# Nanobody substitutions against an Abyssibacter phosphatase

Target, a phosphatase from Abyssibacter (possibly a single domain): MSEALAAIRQYRRLGEHLHSAGQPTAAQLDQLGEAGIGLVINLALTDSDHAVPDEAQRLQAQGIVYSHQPIDFDAPSRAHLDRLGQTLSAHAQTSTLVHCAYNMRVSAMLFMHRVRHLHIAPAVALPDLLALWTPTGPWRALIDEVLVEQGHSPLPPNG

Starting nanobody (both chains numbered sequentially, without an antibody scheme): QVQLVESGGGLVQPGGSLRLSCAASGFDESIKAFAWFRQAPGKEREGVSWLFISTGTTTYVDSVKDRFTISRHNANNTVYLQMNMLKPEDTAIYYCAAYGYSSNRYYGSAKIYWGQGTQVTVSS

A model of the two together, with the target as the first chain:
Amino acid sequence: MSEALAAIRQYRRLGEHLHSAGQPTAAQLDQLGEAGIGLVINLALTDSDHAVPDEAQRLQAQGIVYSHQPIDFDAPSRAHLDRLGQTLSAHAQTSTLVHCAYNMRVSAMLFMHRVRHLHIAPAVALPDLLALWTPTGPWRALIDEVLVEQGHSPLPPNG
Amino acid sequence: QVQLVESGGGLVQPGGSLRLSCAASGFDESIKAFAWFRQAPGKEREGVSWLFISTGTTTYVDSVKDRFTISRHNANNTVYLQMNMLKPEDTAIYYCAAYGYSSNRYYGSAKIYWGQGTQVTVSS
Repeated sequence: MSEALAAIRQYRRLGEHLHSAGQPTAAQLDQLGEAGIGLVINLALTDSDHAVPDEAQRLQAQGIVYSHQPIDFDAPSRAHLDRLGQTLSAHAQTSTLVHCAYNMRVSAMLFMHRVRHLHIAPAVALPDLLALWTPTGPWRALIDEVLVEQGHSPLPPNG
Repeated sequence: QVQLVESGGGLVQPGGSLRLSCAASGFDESIKAFAWFRQAPGKEREGVSWLFISTGTTTYVDSVKDRFTISRHNANNTVYLQMNMLKPEDTAIYYCAAYGYSSNRYYGSAKIYWGQGTQVTVSS
């Protein structure tokens, strides 16, 4: 299971049931059911790099639930975080892959989800995010706002 | 130009109270949060309290929870720190700070703009 998933670009496992990655290839999408994935959440735009036009059809053929929740990279919002959280909560026992093009949108959203909804300490969740990128611009602003809302300090500047 | 001017510092006995003020001007939409930091003698500057403008959300370090309150007067962009039950350990230079965030998705983490600081001394 983990070898097939680990080959996906920018793959990072975040828990027993939670996997994150960049865009899988068509062949990798076809392997997800055998790898034990029951839910795929895609945060990329339809025209994002490496998009697979028939992704939904390939996943449905394997009995995998597909949820497309596109996030414009320039305009992340709390509403996006809320929708992602609702979907993850509704399928908490389902092995889930959350992906976008390069795991930048996903890693930032899952950091916020893990702190806000799973109550994981920021210091514990942060290495999984920083292994992939240091969020900037509107992503950094949203992260800091969520941290303060949850009773934590913002991330250090120049991070 | 972001400008932050603190006032309200002074000498106070243990158990007393002070209210710090920070007049903020010259900022734009990039400024999304205000904060208070402090620097005690011989120590590094540390964050004390934060306030996000859009939501009014606040947080505090554990050592000041239930004693300090950060607030903001919307009409004049004045940020306050109400400090109650002051202890000698609270003695420090207190700095008002503003957090700026780049609109560019590829460059710039948060940037902090600093005031000049105001001294708070808690001593009998």

All structures and binding outcomes were computed, and none was tested experimentally.

## 1. p.Arg105Thr and p.Gly108Ser

The CDR3 substitutions p.Arg105Thr and p.Gly108Ser were predicted to weaken binding. Binder Arg105 had packed against target Phe73 and Asp74, forming a salt bridge with Asp74 and a backbone hydrogen bond to Thr136. The short, neutral threonine only grazed Thr136. Serine at 108 also lost glycine's backbone hydrogen bond to target Gly137. Either loss could have contributed, and the starting sequence remained the working design.

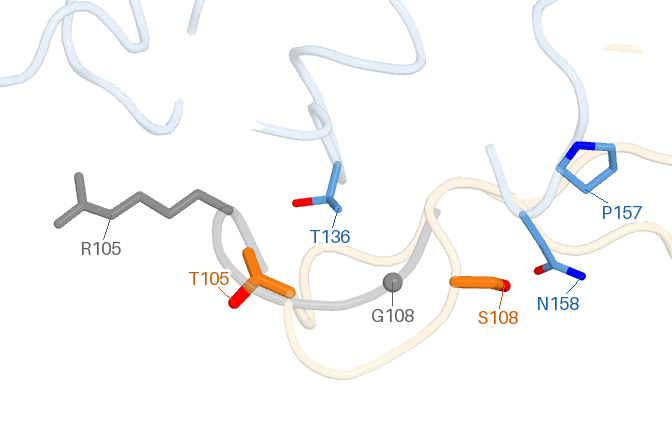
Binder p.Arg105Thr and p.Gly108Ser near target Thr136, Pro157 and Asn158, with the old binder overlaid on the new pose (old side chains gray, new orange, target residues blue). Only one of the repeated predictions is pictured each time, with dashes for its possible hydrogen bonds; the description keeps to bonds found in a majority of the models.

## 2. p.Thr55Val and p.Tyr101Phe

Combining p.Thr55Val (CDR2) with p.Tyr101Phe (CDR3) gave a far poorer predicted binder, which could not be placed reliably. Each substitution removed a hydroxyl. Binder Thr55 had only brushed target Glu145, whereas Tyr101 had packed against target Arg140, Ala141 and Asp144 and hydrogen-bonded to Asp144. Losing that bond was a plausible but unisolated cause.

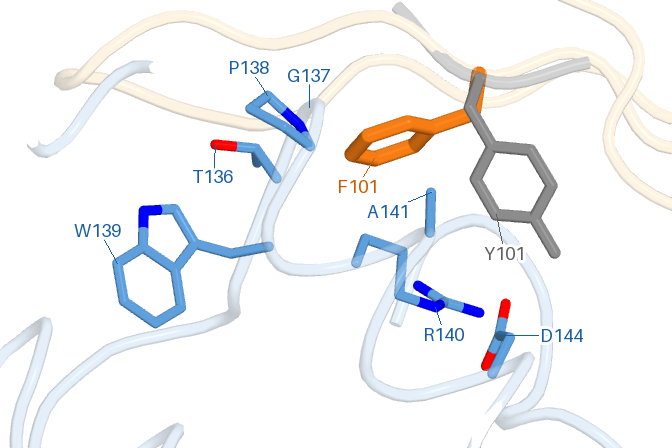
Binder p.Tyr101Phe overlaid on the earlier pose, near target Arg140, Ala141 and Asp144.

## 3. p.Trp50Lys and p.Phe52Ile

With p.Trp50Lys and p.Phe52Ile in CDR2, the modelled interface deteriorated sharply, leaving no dependable pose. Binder Trp50 had rested on target Ser153 and Pro154, and Phe52 on the helical residues Asp144, Glu145 and Val148. A flexible, charged lysine and a smaller isoleucine probably could not replace these broad aromatic surfaces.

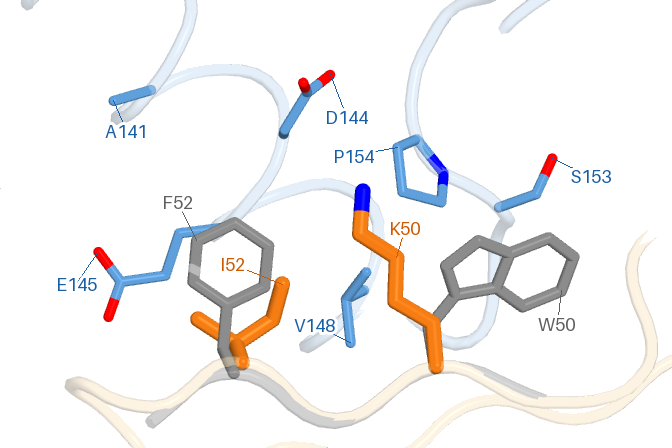
Binder p.Trp50Lys and p.Phe52Ile overlaid on the earlier pose, near target Glu145, Val148 and Pro154.

## 4. p.Thr59Ile and p.Ile112Met

Predicted binding was greatly reduced by p.Thr59Ile (CDR2) with p.Ile112Met (CDR3), and the mutant's position was uncertain. Binder Thr59 had packed against target Val148 and Gly151 and hydrogen-bonded to the Gly151 backbone, which an isoleucine side chain cannot do. Ile112 had lain against target Pro157, where the more flexible methionine may have fitted less well.

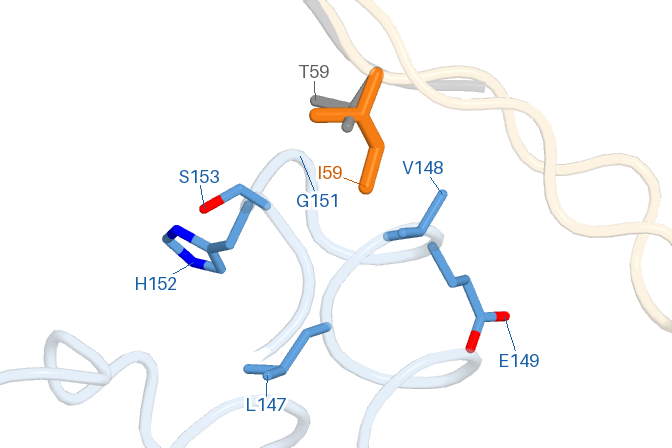
Binder p.Thr59Ile overlaid on the earlier pose, near target Val148 and Gly151.

## 5. p.Ser54Arg and p.Tyr107Phe

The pair p.Ser54Arg (CDR2) and p.Tyr107Phe (CDR3) was expected to reduce affinity severely and yielded no credible pose. Binder Ser54 had hydrogen-bonded to target Glu145, while Tyr107 had only skimmed target Thr136 and Gly137. Arginine complements glutamate in charge but may have been too bulky here, although its effect was not tested separately.

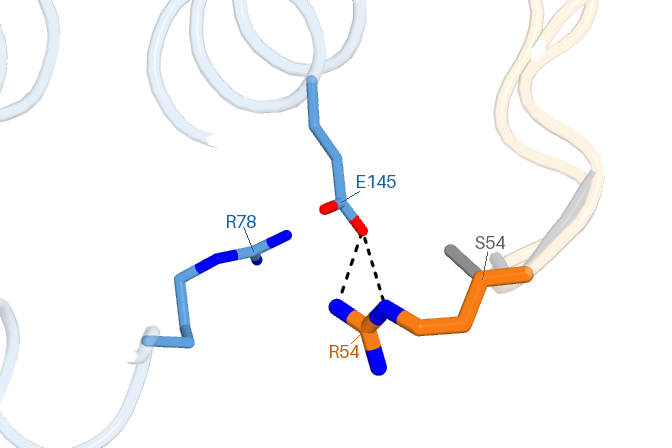
Binder p.Ser54Arg with target Arg78 and Glu145.

## 6. p.Ser109Gly

The CDR3 substitution p.Ser109Gly was predicted to strengthen binding. Binder Ser109 had hydrogen-bonded to target Asn158, including its backbone, whereas glycine only lightly touched target Arg140 and Gly159. These contacts did not explain the gain, though glycine's backbone freedom may have let the loop settle more favorably. This mutant became the working design.

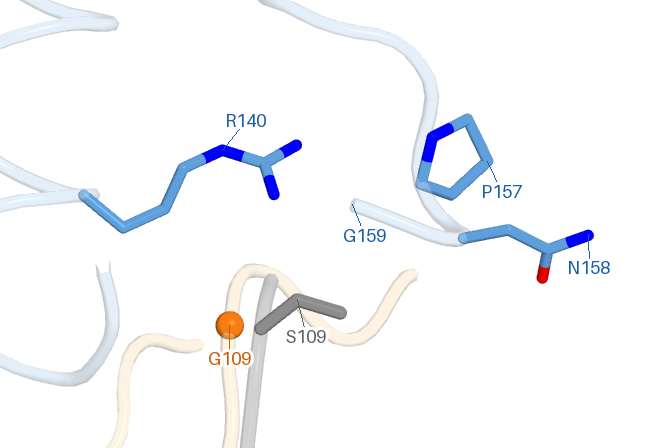
Binder p.Ser109Gly near target Arg140, Asn158 and Gly159.

## 7. p.Tyr99Arg

Introducing p.Tyr99Arg in CDR3 produced a much poorer predicted binder. Like the tyrosine, binder Arg99 packed against target Pro154, and it added a salt bridge with Asp144 and a hydrogen bond to the Leu155 backbone. However, it also placed positive charge close to target Arg140. That repulsion, or the loss of the aromatic ring, apparently outweighed the new bonds.

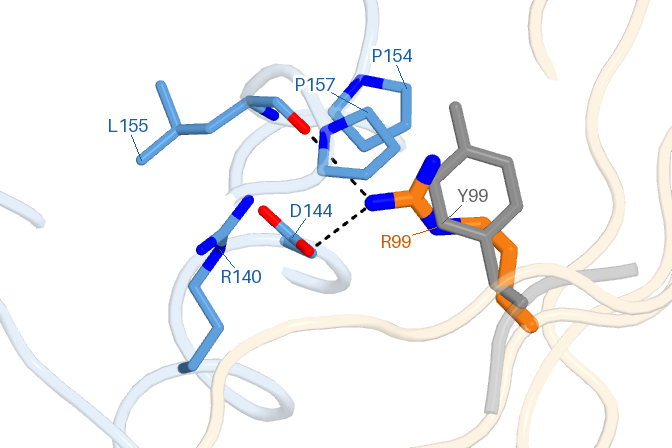
Binder p.Tyr99Arg among target Arg140, Asp144, Pro154 and Leu155.

## 8. p.Phe52Tyr and p.Thr57Gly

The modelled interface deteriorated greatly with p.Phe52Tyr and p.Thr57Gly in CDR2, and no trustworthy pose emerged. Binder Phe52 had covered target Asp144, Glu145 and Val148, with Thr57 against target Val148 and Glu149. The added hydroxyl may have crowded this helix, or removing the threonine side chain may have left the loop unsupported.

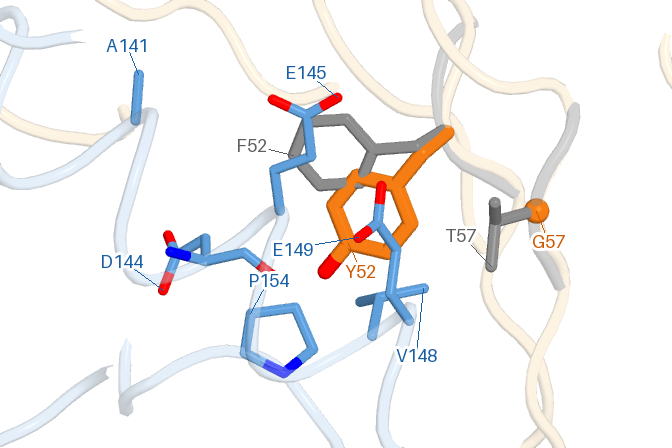
Binder p.Phe52Tyr and p.Thr57Gly overlaid on the earlier pose, near target Glu145, Val148 and Glu149.

## 9. p.Thr55Ser and p.Ala110Val

Together, p.Thr55Ser (CDR2) and p.Ala110Val (CDR3) were expected to enhance affinity. Binder Ser55 hydrogen-bonded to target Glu145, which threonine had scarcely reached. The larger Val110 packed against target Arg140 and Pro157, where alanine had made only glancing contact. These gains seemed to offset the loss of binder Ser54's bond to Glu145 and of Thr57's packing on target Val148 and Glu149. Both substitutions entered the working design, with their individual contributions unresolved.

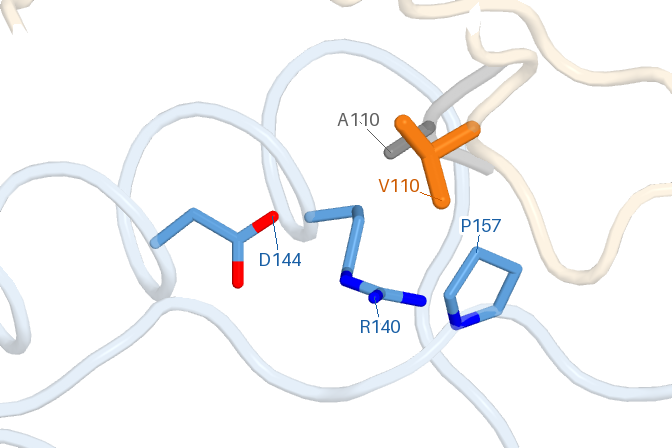
Binder p.Ala110Val near target Arg140, Asp144 and Pro157.

## 10. p.Phe52Lys and p.Ser102Asp

The substitutions p.Phe52Lys (CDR2) and p.Ser102Asp (CDR3) were predicted to weaken binding drastically, with no reliable placement. Lysine offered positive charge to target Asp144 and Glu145 but removed the ring that had covered them and Val148. Binder Ser102 had shared a backbone hydrogen bond with target Gly137, which aspartate may have disturbed.

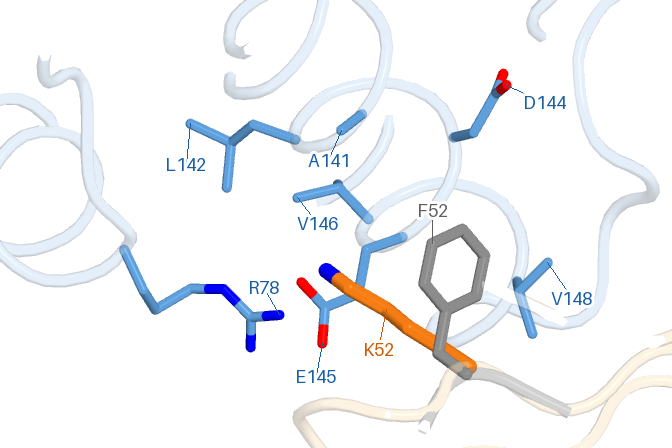
Binder p.Phe52Lys overlaid on the earlier pose, near target Asp144, Glu145 and Val148.

## 11. p.Lys32Tyr and p.Tyr99Arg

Predicted binding was reduced when p.Lys32Tyr (CDR1) accompanied p.Tyr99Arg. Binder Lys32 had only grazed target Ala141, whereas tyrosine packed against Ala141 and Asp144 and hydrogen-bonded to Asp144. Arg99 again bridged to Asp144 while lying near target Arg140. Binder Thr57 and Thr59 gained contacts with the target helix, but Trp50, Thr59 and Tyr101 lost packing on target Ser153, Gly151 and Arg140, respectively. These losses and the like-charge pairing may have outweighed the gains.

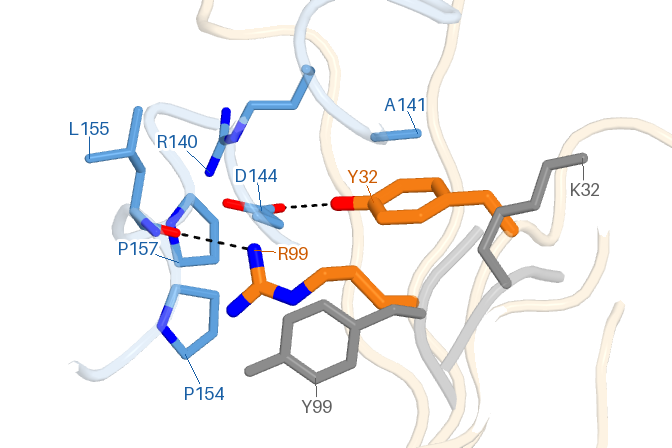
Binder p.Tyr99Arg and p.Lys32Tyr near target Arg140, Ala141, Asp144 and Pro154.

## 12. p.Lys32Tyr

Alone, p.Lys32Tyr gave a far poorer predicted binder. The tyrosine again packed against target Ala141 and hydrogen-bonded to Asp144, and the pose shifted. Binder Thr57 gained a hydrogen bond to target Glu145, Tyr101 packed on target Gly137, and Val110 formed a backbone bond with target Asn158. The packing lost in mutant 11 was lost here too, but the contacts did not account for so large a decline.

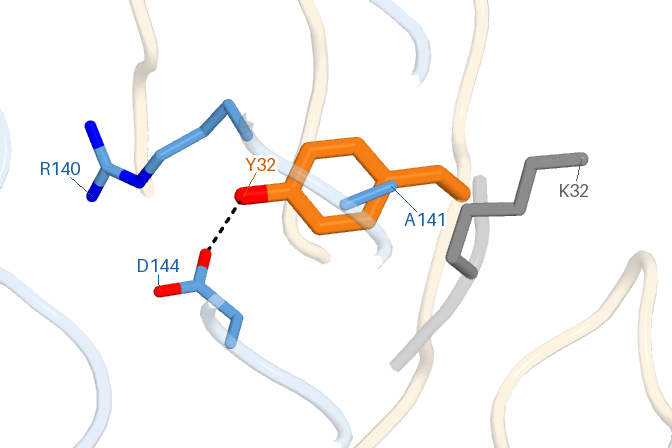
Binder p.Lys32Tyr near target Arg140, Ala141 and Asp144.

## 13. p.Thr57Gly and p.Tyr101Trp

Pairing p.Thr57Gly with p.Tyr101Trp was expected to reduce affinity substantially, and the binding pose was unresolved. Binder Thr57 had by now made only light contact with the target helix. Tryptophan at 101 added bulk beside target Arg140 and Ala141 and removed the hydroxyl available to Asp144. Poor fit there, or greater CDR2 flexibility from glycine, could have been responsible.

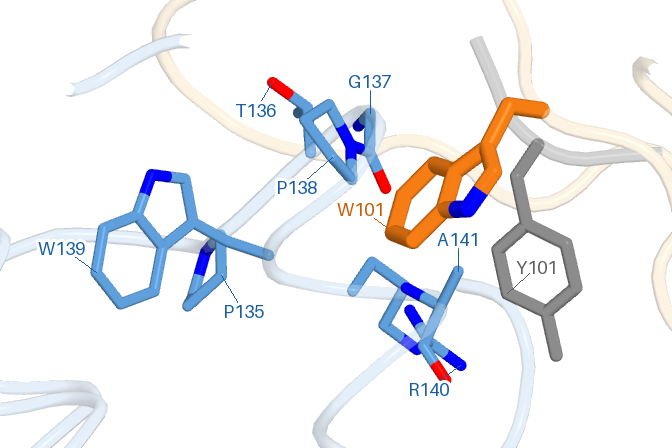
Binder p.Tyr101Trp overlaid on the earlier pose, near target Gly137, Arg140 and Ala141.

## 14. p.Lys32Tyr and p.Thr57Ser

The modelled interface improved with p.Lys32Tyr and p.Thr57Ser. Binder Tyr32 packed against target Ala141 and hydrogen-bonded to Asp144, while Ser57 turned a marginal contact with target Glu145 into a hydrogen bond. The pose shifted, with much the same gains and losses as in mutant 12, and binder Tyr101 additionally hydrogen-bonded to the backbone of target Gly137.

Only position 57 distinguished these two mutants, so serine made the difference when Tyr32 was present. Threonine had also bonded to Glu145 in mutant 12, suggesting that shedding its methyl group eased the fit of the shifted pose. Both substitutions joined the working design.

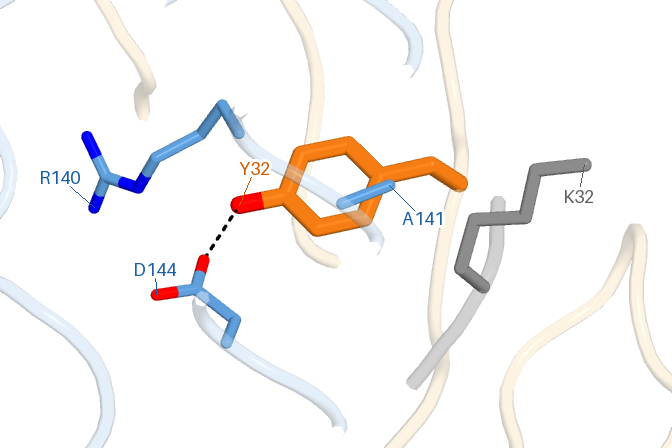
Binder p.Lys32Tyr beside target Arg140, Ala141 and Asp144.

## 15. p.Ala33Leu and p.Tyr99Arg

Adding p.Ala33Leu (CDR1) and p.Tyr99Arg was predicted to weaken binding. Binder Ala33 had made no stable contact, and leucine only just reached target Pro154. Arg99 again paired with target Asp144 close to Arg140. Binder Val110 gained packing on target Pro157 but lost backbone hydrogen bonds with Asn158 and Gly159, which may have compounded the repulsion.

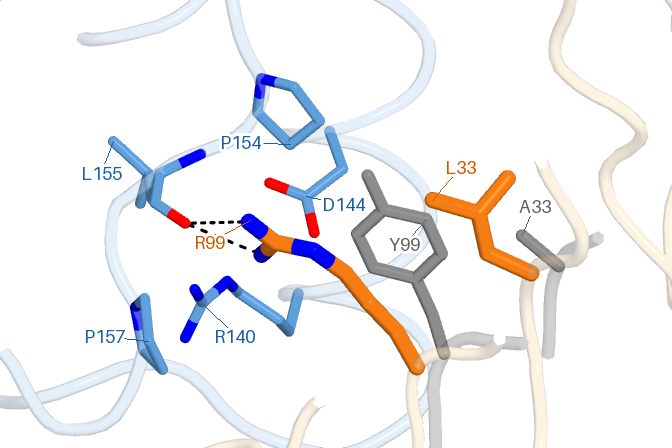
Binder p.Tyr99Arg and p.Ala33Leu near target Arg140, Asp144 and Pro154.

## 16. p.Ile112Asp

The p.Ile112Asp mutant was a poorer predicted binder. Binder Ile112 had packed against target Pro157, which aspartate hardly touched, and binder Trp50 also lost its packing on target Pro154. A short, charged side chain appeared ill suited to the nonpolar proline ring.

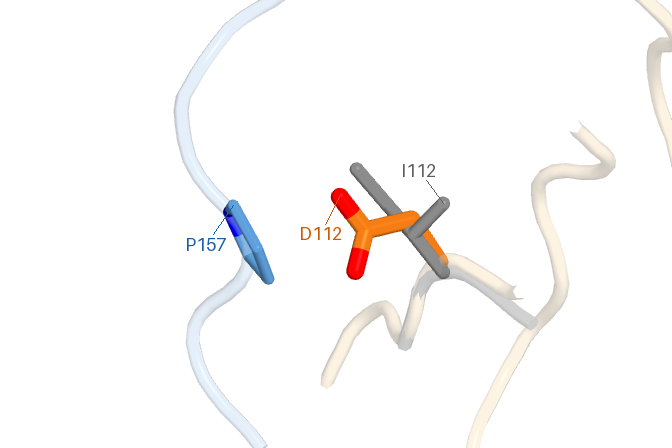
Binder p.Ile112Asp beside target Pro157.

## 17. p.Ser57Leu and p.Tyr99Arg

Predicted binding fell steeply with p.Ser57Leu and p.Tyr99Arg. Leucine packed against target Glu145 and Glu149 but could not keep serine's hydrogen bond to Glu145, leaving a nonpolar group against acidic residues. Binder Arg99 remained close to target Arg140, and Val110 again traded backbone bonds with target Asn158 and Gly159 for packing on Pro157.

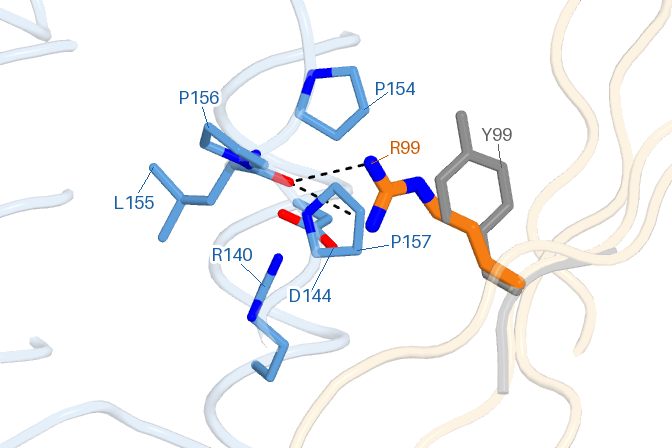
Binder p.Tyr99Arg near target Arg140, Asp144 and Pro154 to Pro157.

## 18. p.Tyr99Arg

On its own in this working design, p.Tyr99Arg was expected to reduce affinity. Its bonds to target Asp144 and Leu155 recurred, as did its proximity to Arg140. Binder Trp50 lost packing on target Pro154, and Val110 exchanged its bonds with target Asn158 for packing and a backbone bond at Pro157. The decline resembled that of mutant 15 and was milder than that of mutant 17, suggesting that Leu33 mattered little and Leu57 carried an extra cost.

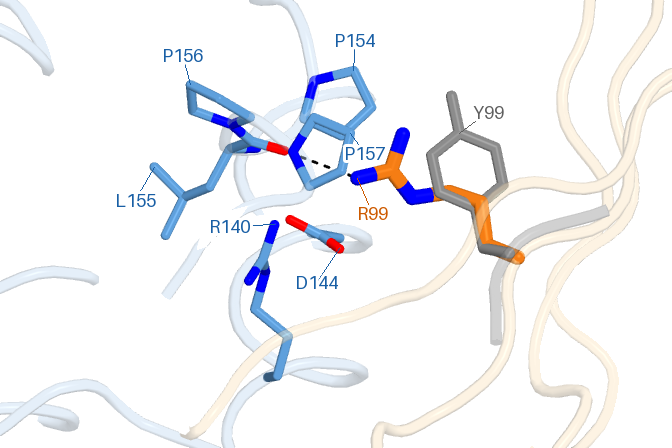
Binder p.Tyr99Arg with target Arg140, Asp144, Leu155 and neighboring prolines.

## Final design and target preferences

Mutant 14 was the best design overall, carrying p.Lys32Tyr, p.Thr55Ser, p.Thr57Ser, p.Ser109Gly and p.Ala110Val. It was a far better predicted binder than the starting nanobody, and its interface was modelled with confidence.

Final sequence: QVQLVESGGGLVQPGGSLRLSCAASGFDESIYAFAWFRQAPGKEREGVSWLFISSGSTTYVDSVKDRFTISRHNANNTVYLQMNMLKPEDTAIYYCAAYGYSSNRYYGGVKIYWGQGTQVTVSS

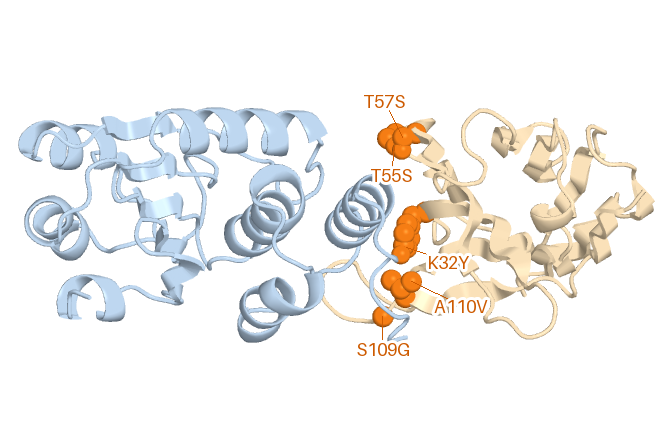
The final complex, with the target pale blue, the binder pale orange and side chains differing from the start as orange spheres.

Along the target helix, the predictions favored aromatic packing flanked by small hydrogen-bond donors. Binder Phe52 covered target Asp144, Glu145 and Val148, while Trp50 and Thr59 also packed on Val148. Binder Ser55 and Ser57 bonded to target Glu145. Tyr32 engaged target Ala141 and Asp144 but was favorable only alongside Ser57.

At the target's loops, the predictions favored uncharged side chains and backbone hydrogen bonds. Binder Trp50 and Tyr99 packed against target Pro154, Ile112 against Pro157, and Tyr101 against Gly137, to whose backbone it also bonded. Next to the flexible Gly109, binder Val110 packed on target Arg140 and made backbone bonds with Asn158 and Gly159.

The predictions argued against arginine at binder position 99 despite its salt bridge, aspartate at 112, and probably leucine at 57. Replacing binder Trp50, Phe52 or Tyr101 always accompanied a large predicted loss, although none was changed alone.